# Reshaping a minibinder against a cupin domain

The binder covered a mixed surface on a cupin type-2 domain-containing protein. One stretch of loop offered proline, serine and asparagine beside a leucine-bearing helix, while nearby strands and loops presented many arginines among nonpolar and acidic side chains. The binder was a 66-residue miniprotein with three helices.

Target sequence: MPDRPIAIRAADAPPRARPSNYPLDLLAKIGARDKHPLGDLFGLRNFGVNLTRLPPGTASALRHAHLLQDEFVFVLEGTPTLVTDAGETALGPGMCAGFPAGSGDAHHLVNRSASEVVYLEIGDRTRGDAVDYPDDDLMVRPDTEGRPRYLRKDGTPL

Starting binder sequence: SLDGMTPEEMKEVLLRRYREAAEAMGEADSEAYAEALEELREDFEEAEEAGNADDIWYDFFRDDIW

Predicted structure:
Amino acid sequence: MPDRPIAIRAADAPPRARPSNYPLDLLAKIGARDKHPLGDLFGLRNFGVNLTRLPPGTASALRHAHLLQDEFVFVLEGTPTLVTDAGETALGPGMCAGFPAGSGDAHHLVNRSASEVVYLEIGDRTRGDAVDYPDDDLMVRPDTEGRPRYLRKDGTPL
Amino acid sequence: SLDGMTPEEMKEVLLRRYREAAEAMGEADSEAYAEALEELREDFEEAEEAGNADDIWYDFFRDDIW
């Protein structure tokens, strides 16, 4: 088992090694986010913590709501727009938001500014989750083994 | 309901999706992509031998869907 660091500067964390798994037709909508898994670096398994950088014109994710997983975000730099079912909210450094599992309130951050946005995102890893994407032809549903699968809304697996 | 996948089916999906992403980015012919693809294959096979194929599958969804 590789040694875990005791502590690091978050900005020095390695970037995520794997590309996004979003379907290609939808990947362009969010642009090139830059995620640095912090939780995995320390061996955390029950929830993830990422330092995420959003260049101008990019989004954190497709707008979505989790059935079983809580989410939390904390803005470090820049001025993202939080988009929820209720509308849009301007965020800035020191502001945070939480999204309880099962609320149905679909959300994401978008960077419509000319400067980079930096924020912490935290999400739990409860198995068997489902994800709804109100604006896109996509959903996540668990298979009979509890593994997440991307599907089109007509049920076609990707 | 969705039927579960065998480890081989999971590997096929992951490798296909990885190739598709590289093609969309114009990187499918690069040495860096070829090395990353081989690393993914090796990681999956190692995880499968240890009974942990699910870990690689979840890694593709972790942090990407928040």
């Amino acid at each position: 088992m590789p040694d875990r660091p005791i502590a690091i500067r978050a900005a020095d964390a390695p970037p995520r090694a794997r590309p996004s798994n979003y379907p290609l037709d939808l990947l362009a909508k969010i642009g090139a986010r830059d995620k640095h898994p912090l939780g995995d670096l320390f061996g955390l398994r029950n929830f993830g913590v990422n330092l995420t950088r959003l260049p101008p014109g990019t989004a954190s994710a497709l707008r979505h709501a989790h059935l079983l997983q809580d989410e939390f975000v904390f803005v470090l730099e820049g001025t993202p727009t939080l988009v929820t079912d209720a509308g849009e909210t301007a965020l800035g450094p020191g502001m945070c938001a939480g999204f309880p599992a099962g609320s149905g309130d679909a959300h994401h951050l978008v960077n419509r500014s000319a400067s980079e946005v930096v924020y912490l995102e935290i999400g739990d890893r409860t198995r068997g989750d489902a994800v709804d994407y109100p604006d896109d032809d996509l959903m996540v549903r668990p298979d009979t083994e509890g593994r997440p699968r991307y599907l089109r809304k007509d049920g076609t697996p990707l | 309901s969705l039927d579960g996948m065998t480890p081989e089916e999971m590997k096929e999906v992951l490798l296909r999706r990885y190739r598709e992403a590289a093609e969309a980015m114009g990187e499918a012919d690069s040495e860096a992509y070829a090395e990353a693809l081989e690393e993914l294959r090796e990681d999956f096979e190692e995880a499968e031998e240890a009974g942990n194929a699910d870990d690689i599958w979840y890694d593709f969804f972790r942090d990407d869907i928040w």

All structures and effects on binding described here were computed, and none was tested experimentally. Each trial made several replacements in the best design so far, called the reference, and was compared with it.

## Trial 1: M5→D, R16→W and W57→D

In this variant, the binder's predicted hold on the target was far weaker, and no reliable complex emerged. In the reference, W57 on the third helix lay against target R147, P148 and R149 and hydrogen-bonded to the P148 backbone. M5, in the opening loop, also met target R149, while binder R16 only grazed target L158. Losing two large nonpolar side chains probably outweighed any attraction between aspartate and arginine.

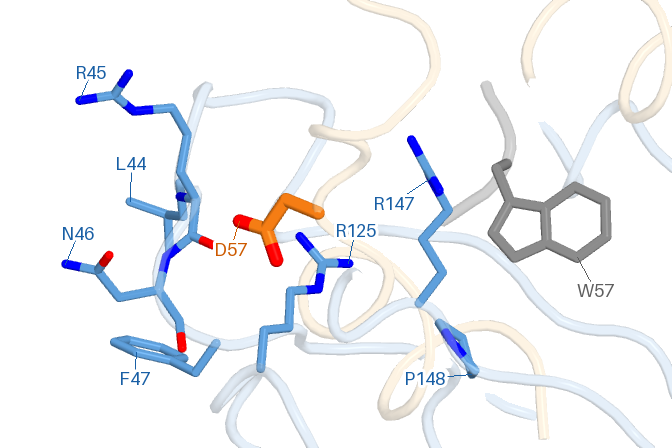
W57→D, overlaid on the earlier pose near target R147 and P148, with the old side chain gray, the new one orange and target residues blue. Only one of the repeated predictions is pictured each time, with dashes for its possible hydrogen bonds; only those that persist from model to model count as bonds in the text.

## Trial 2: A21→H and D63→Y

This variant was predicted to bind more strongly than the reference. On the first helix, A21 had touched target P19; histidine reached L24 and hydrogen-bonded to the backbone of S20 and Y22. On the third helix, D63 had formed a salt bridge with target R125 but sat near the like charge of target D40. Tyrosine gave up both and rested against target R16 and K35, whose long side chains suit an aromatic ring. Either replacement could have helped, and both entered the new reference.

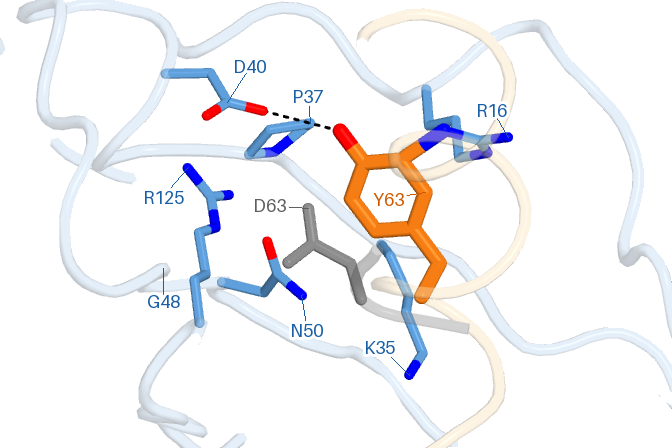
D63→Y among target R16, K35, D40 and R125.

## Trial 3: F60→L, F61→K and I65→V

With these replacements, predicted recognition of the target deteriorated sharply, leaving no trustworthy pose. On the third helix, F60 had contacted target R18 and N21, and F61 had covered P148, R149 and Y150. In the tail, I65 had leaned on target H66. Burying lysine where a phenyl ring had been was a plausible cost, though its effect was not isolated.

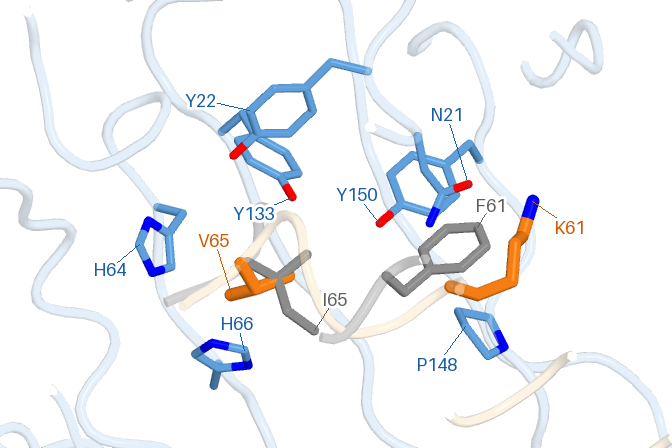
I65→V and F61→K, with target H64, H66, P148 and Y150.

## Trial 4: I65→D and W66→L

The sequence containing this pair bound much more loosely in the model. I65 had made backbone hydrogen bonds with target H64 and H66; aspartate bonded through its backbone to N50 instead and approached the negative charge of E71. The terminal leucine kept tryptophan's contacts with target G48 and G123, lost E71, and reached E121, I122 and R125. Charge repulsion and the missing ring may have outweighed the new contacts.

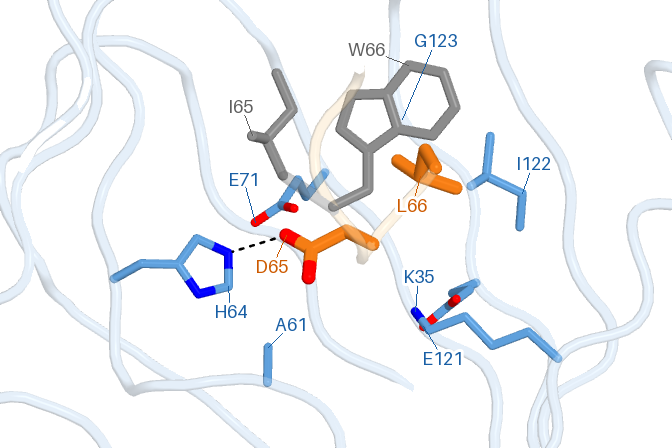
W66→L and I65→D near target H64, E71, E121 and G123, with the old binder overlaid on the new pose.

## Trial 5: M5→L and F60→W

Our model estimated that these replacements left binding about the same, so the reference was retained. Leucine met target R149 as methionine had. Tryptophan kept phenylalanine's contacts with target R18 and N21 and added P19, but the larger ring brought no evident benefit.

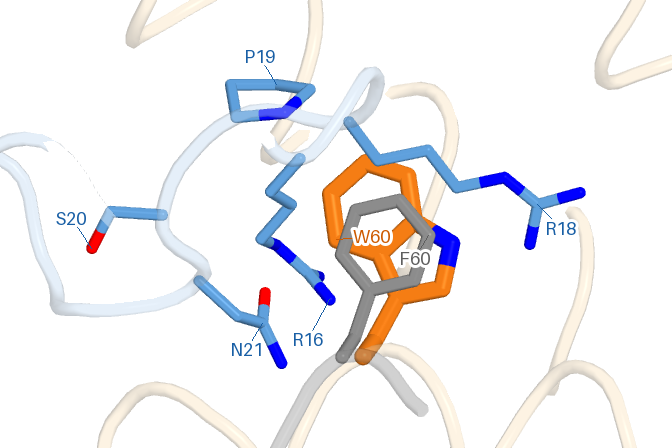
F60→W beside target R18, P19 and N21.

## Trial 6: G4→A and L14→Q

Under these replacements, predicted binding was better. In the opening loop, alanine preserved glycine's backbone hydrogen bond to target T144 and added contact with E145. On the first helix, L14 had only brushed target N21, whereas glutamine hydrogen-bonded to it, a natural pairing of two amides. Each added an interaction without sacrificing much, which may explain the gain. Both were carried forward.

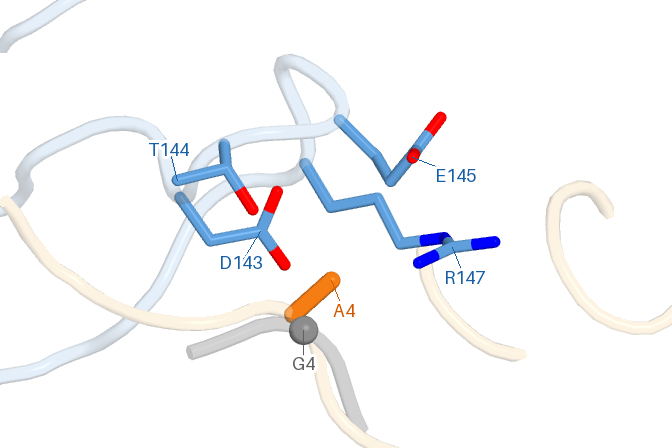
G4→A beside target T144 and E145.

## Trial 7: A36→L and F61→V

In this variant, the binder's modeled hold was weaker, and the pair was dropped. A36, on the second helix, had made no consistent contact, while leucine reached target P19. Valine at 61 still touched target P148 but lost Y150, suggesting that it was too short to span both rings as phenylalanine had.

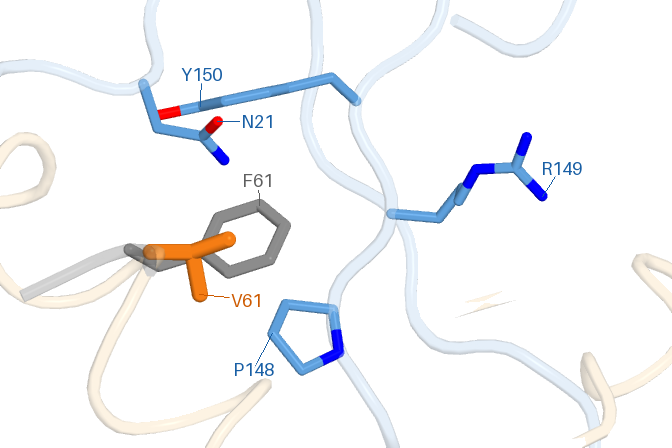
F61→V near target P148 and Y150.

## Trial 8: M5→L, R17→L and R62→P

This variant was predicted to bind far less strongly than the reference and had no dependable pose. R17, on the first helix, had hydrogen-bonded to target N21 and the backbone of L158, which a leucine side chain cannot do. R62 had lain against target R125, and proline risked distorting the third helix. M5→L had been tolerated earlier, making the other two likelier causes.

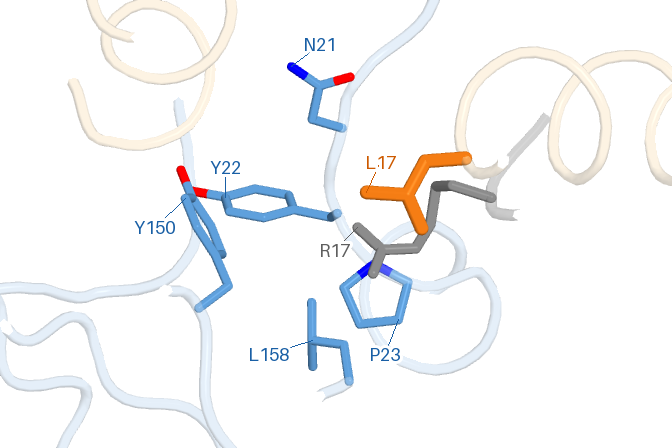
R17→L near target N21 and L158.

## Trial 9: R17→E and A24→K

With this pair, computed recognition deteriorated greatly, and the binder could not be placed with confidence. Glutamate could not replace arginine as a hydrogen-bond donor to the backbone of target N21 and L158. Further along the first helix, lysine put a charge where A24 had touched target L24. Either mismatch could have contributed.

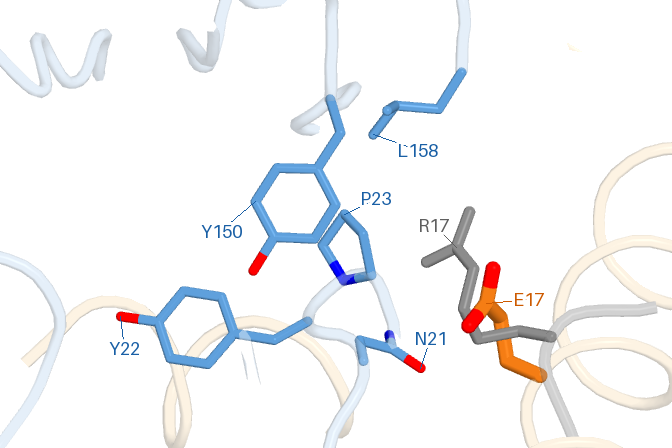
R17→E with target N21, Y22 and L158.

## Trial 10: R16→K, A36→L and F60→L

The sequence containing these replacements was predicted to bind more tightly and became the reference. L36 again reached target P19, a good nonpolar partner, and L60 kept contact with target R18 while releasing N21. K16 lost arginine's hydrogen bond to the target L158 backbone, and binder R17 lost its hydrogen bonds to N21, so the contacts only partly explained the gain. Both leucines had appeared in poorer variants that also replaced F61, which pointed toward position 61 in those losses.

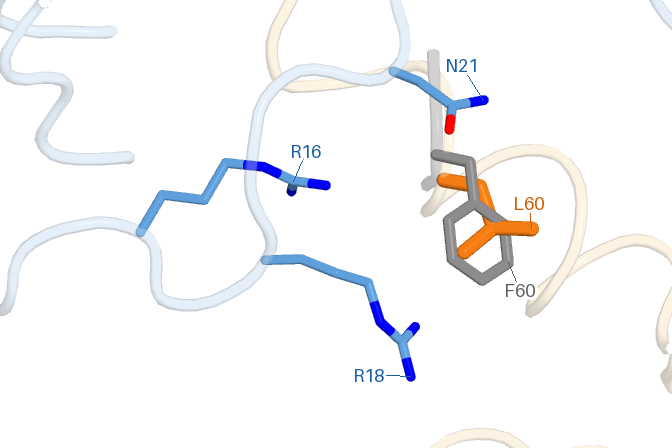
F60→L beside target R16, R18 and N21.

## Trial 11: Q14→E, E20→Q and L36→M

Our model estimated that these replacements diminished binding. Glutamate at 14 lost glutamine's hydrogen bond to target N21 and barely reached it. Position 20, on the first helix, remained marginal to target L24, and methionine kept leucine's contact with P19. The missing hydrogen bond offered the simplest explanation, although binder W66 also lost contact with target E121.

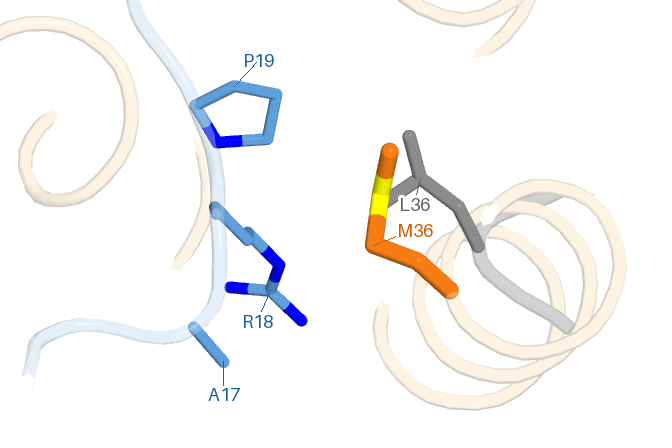
L36→M near target R18 and P19.

## Trial 12: R17→N and A24→Y

Under this pair, predicted binding was much worse. Asparagine hydrogen-bonded to target N21 but lost arginine's bond to the L158 backbone. Tyrosine touched target L24 as alanine had, while binder H21 lost its bond to the target Y22 backbone. Every replacement of R17 had accompanied a large loss, suggesting that its reach mattered, though bulk at 24 may also have contributed.

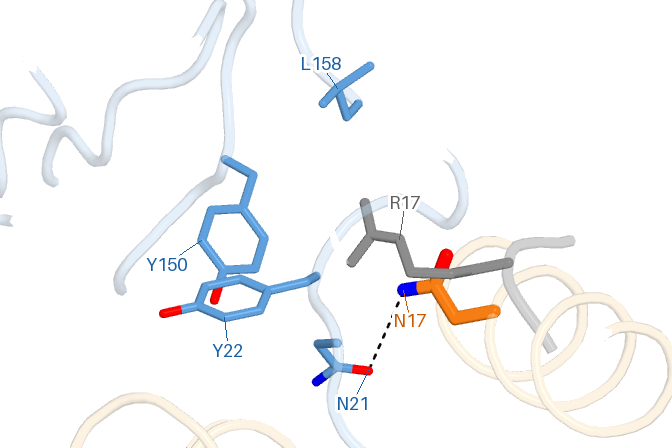
R17→N between target N21 and L158.

## Trial 13: M5→F, E39→L and D64→A

In this variant, the predicted hold was far weaker, with no credible binding pose. D64, on the third helix, had formed a salt bridge with target R33 and hydrogen bonds with S20 and the backbone of N21 and Y22. Alanine's methyl group could not sustain that network, the likeliest reason for the loss. Phenylalanine also added bulk where M5 had met target R149, whereas E39, on the second helix, had lacked a lasting contact.

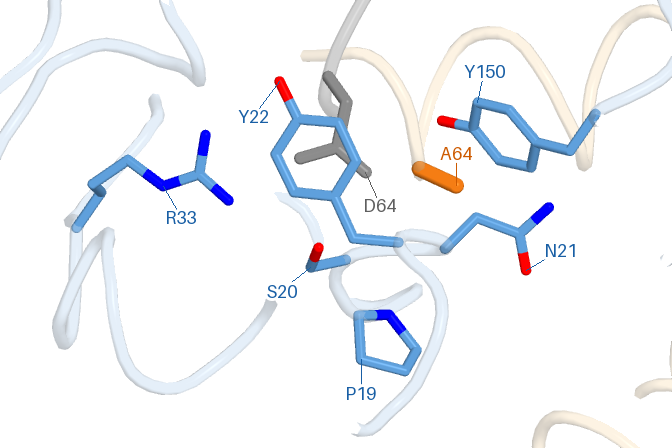
D64→A, overlaid on the earlier pose near target S20, N21, Y22 and R33.

## Trial 14: A4→L and F61→Y

This variant was computed to bind less strongly than the reference. Leucine touched target D143, T144 and E145, but the backbone hydrogen bonds from binder positions 2 and 4 to T144 disappeared. Tyrosine kept phenylalanine's contacts with target P148 and Y150. A larger residue at 4 may have displaced the loop, although a cost from the added hydroxyl at 61 could not be excluded.

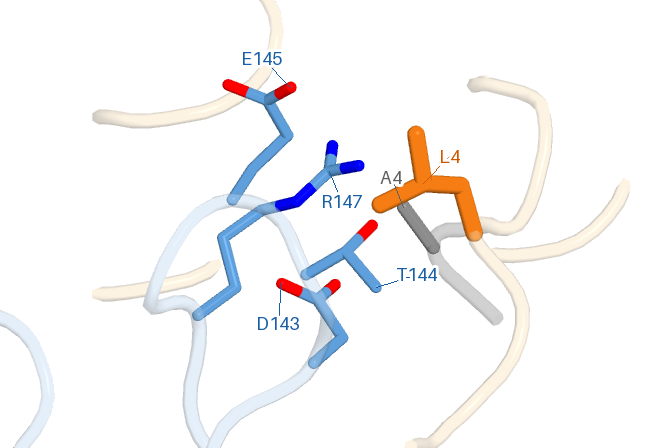
A4→L beside target D143, T144 and E145.

## Trial 15: A4→D and D43→W

With these replacements, modeled recognition deteriorated severely, and no convincing complex formed. Aspartate brought negative charge to a position that had touched target E145, near D143. On the second helix, tryptophan removed the salt bridge between D43 and target R18. Both changes plausibly worsened the match of charges.

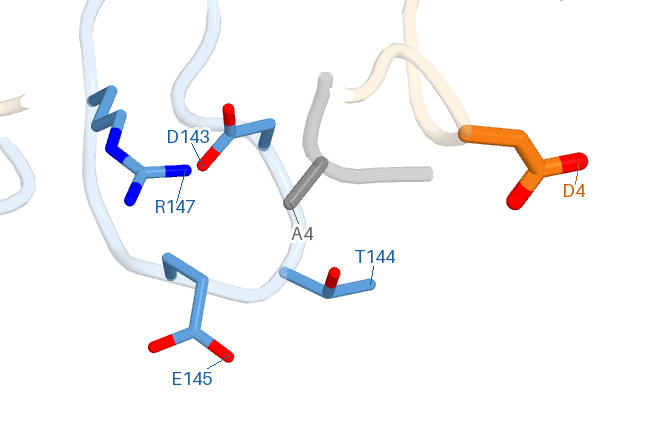
A4→D, overlaid on the earlier pose near target D143, T144 and E145.

## Trial 16: Y58→D and R62→D

The sequence containing this pair was predicted to bind far more loosely. On the third helix, Y58 had rested against target R127 and P148 and hydrogen-bonded to R127 and the G146 backbone. D58 offered only a salt bridge to R127. D62 turned a like-charge contact with target R125 into another salt bridge. These charge pairs apparently could not repay the lost packing and hydrogen bonds.

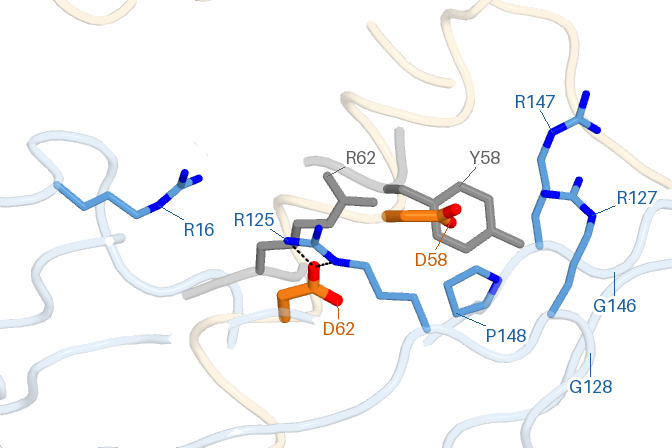
Y58→D and R62→D with target R125, R127, G146 and P148.

## The final design

The best design came from trial 10 and carried G4→A, L14→Q, R16→K, A21→H, A36→L, F60→L and D63→Y. It was predicted to bind far better than the starting design, with a confidently modeled interface.

Final binder sequence: SLDAMTPEEMKEVQLKRYREHAEAMGEADSEAYAELLEELREDFEEAEEAGNADDIWYDLFRYDIW

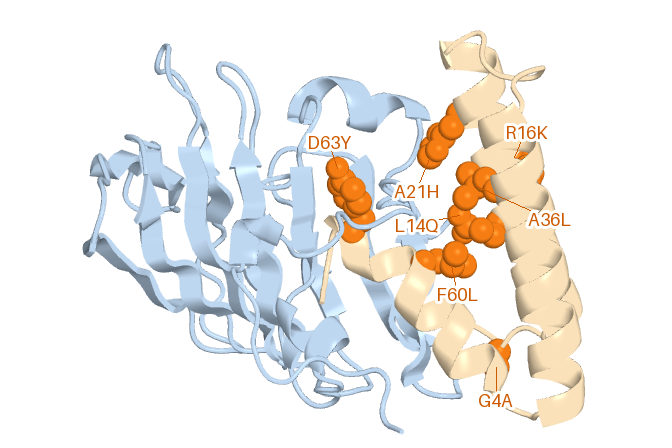
The final complex, with the target pale blue, the binder pale orange and side chains that differ from the start shown as orange spheres.

## What the predictions favored

Because replacements were made in groups, these preferences were inferences. The predictions favored an aromatic third helix and tail: W57, Y58 and F61 around target P148, Y63 against target R16 and K35, and W66 near G123. Binder position 60 accepted leucine, phenylalanine or tryptophan.

Along the target loop from R18 to Y22, the favored designs supplied hydrogen bonds from Q14, H21 and D64, a nonpolar L36 against P19, and acidic D43 and D59 against R18. They also kept the long R17 reaching target L158, and small residues at binder positions 4 and 24.

The predictions disfavored acids near target E71 or E145, replacing R17 or F61, and removing the carboxylate of D64. Despite the target's many arginines, they favored keeping the aromatic side chains at 57 and 58 over trading them for negative charge.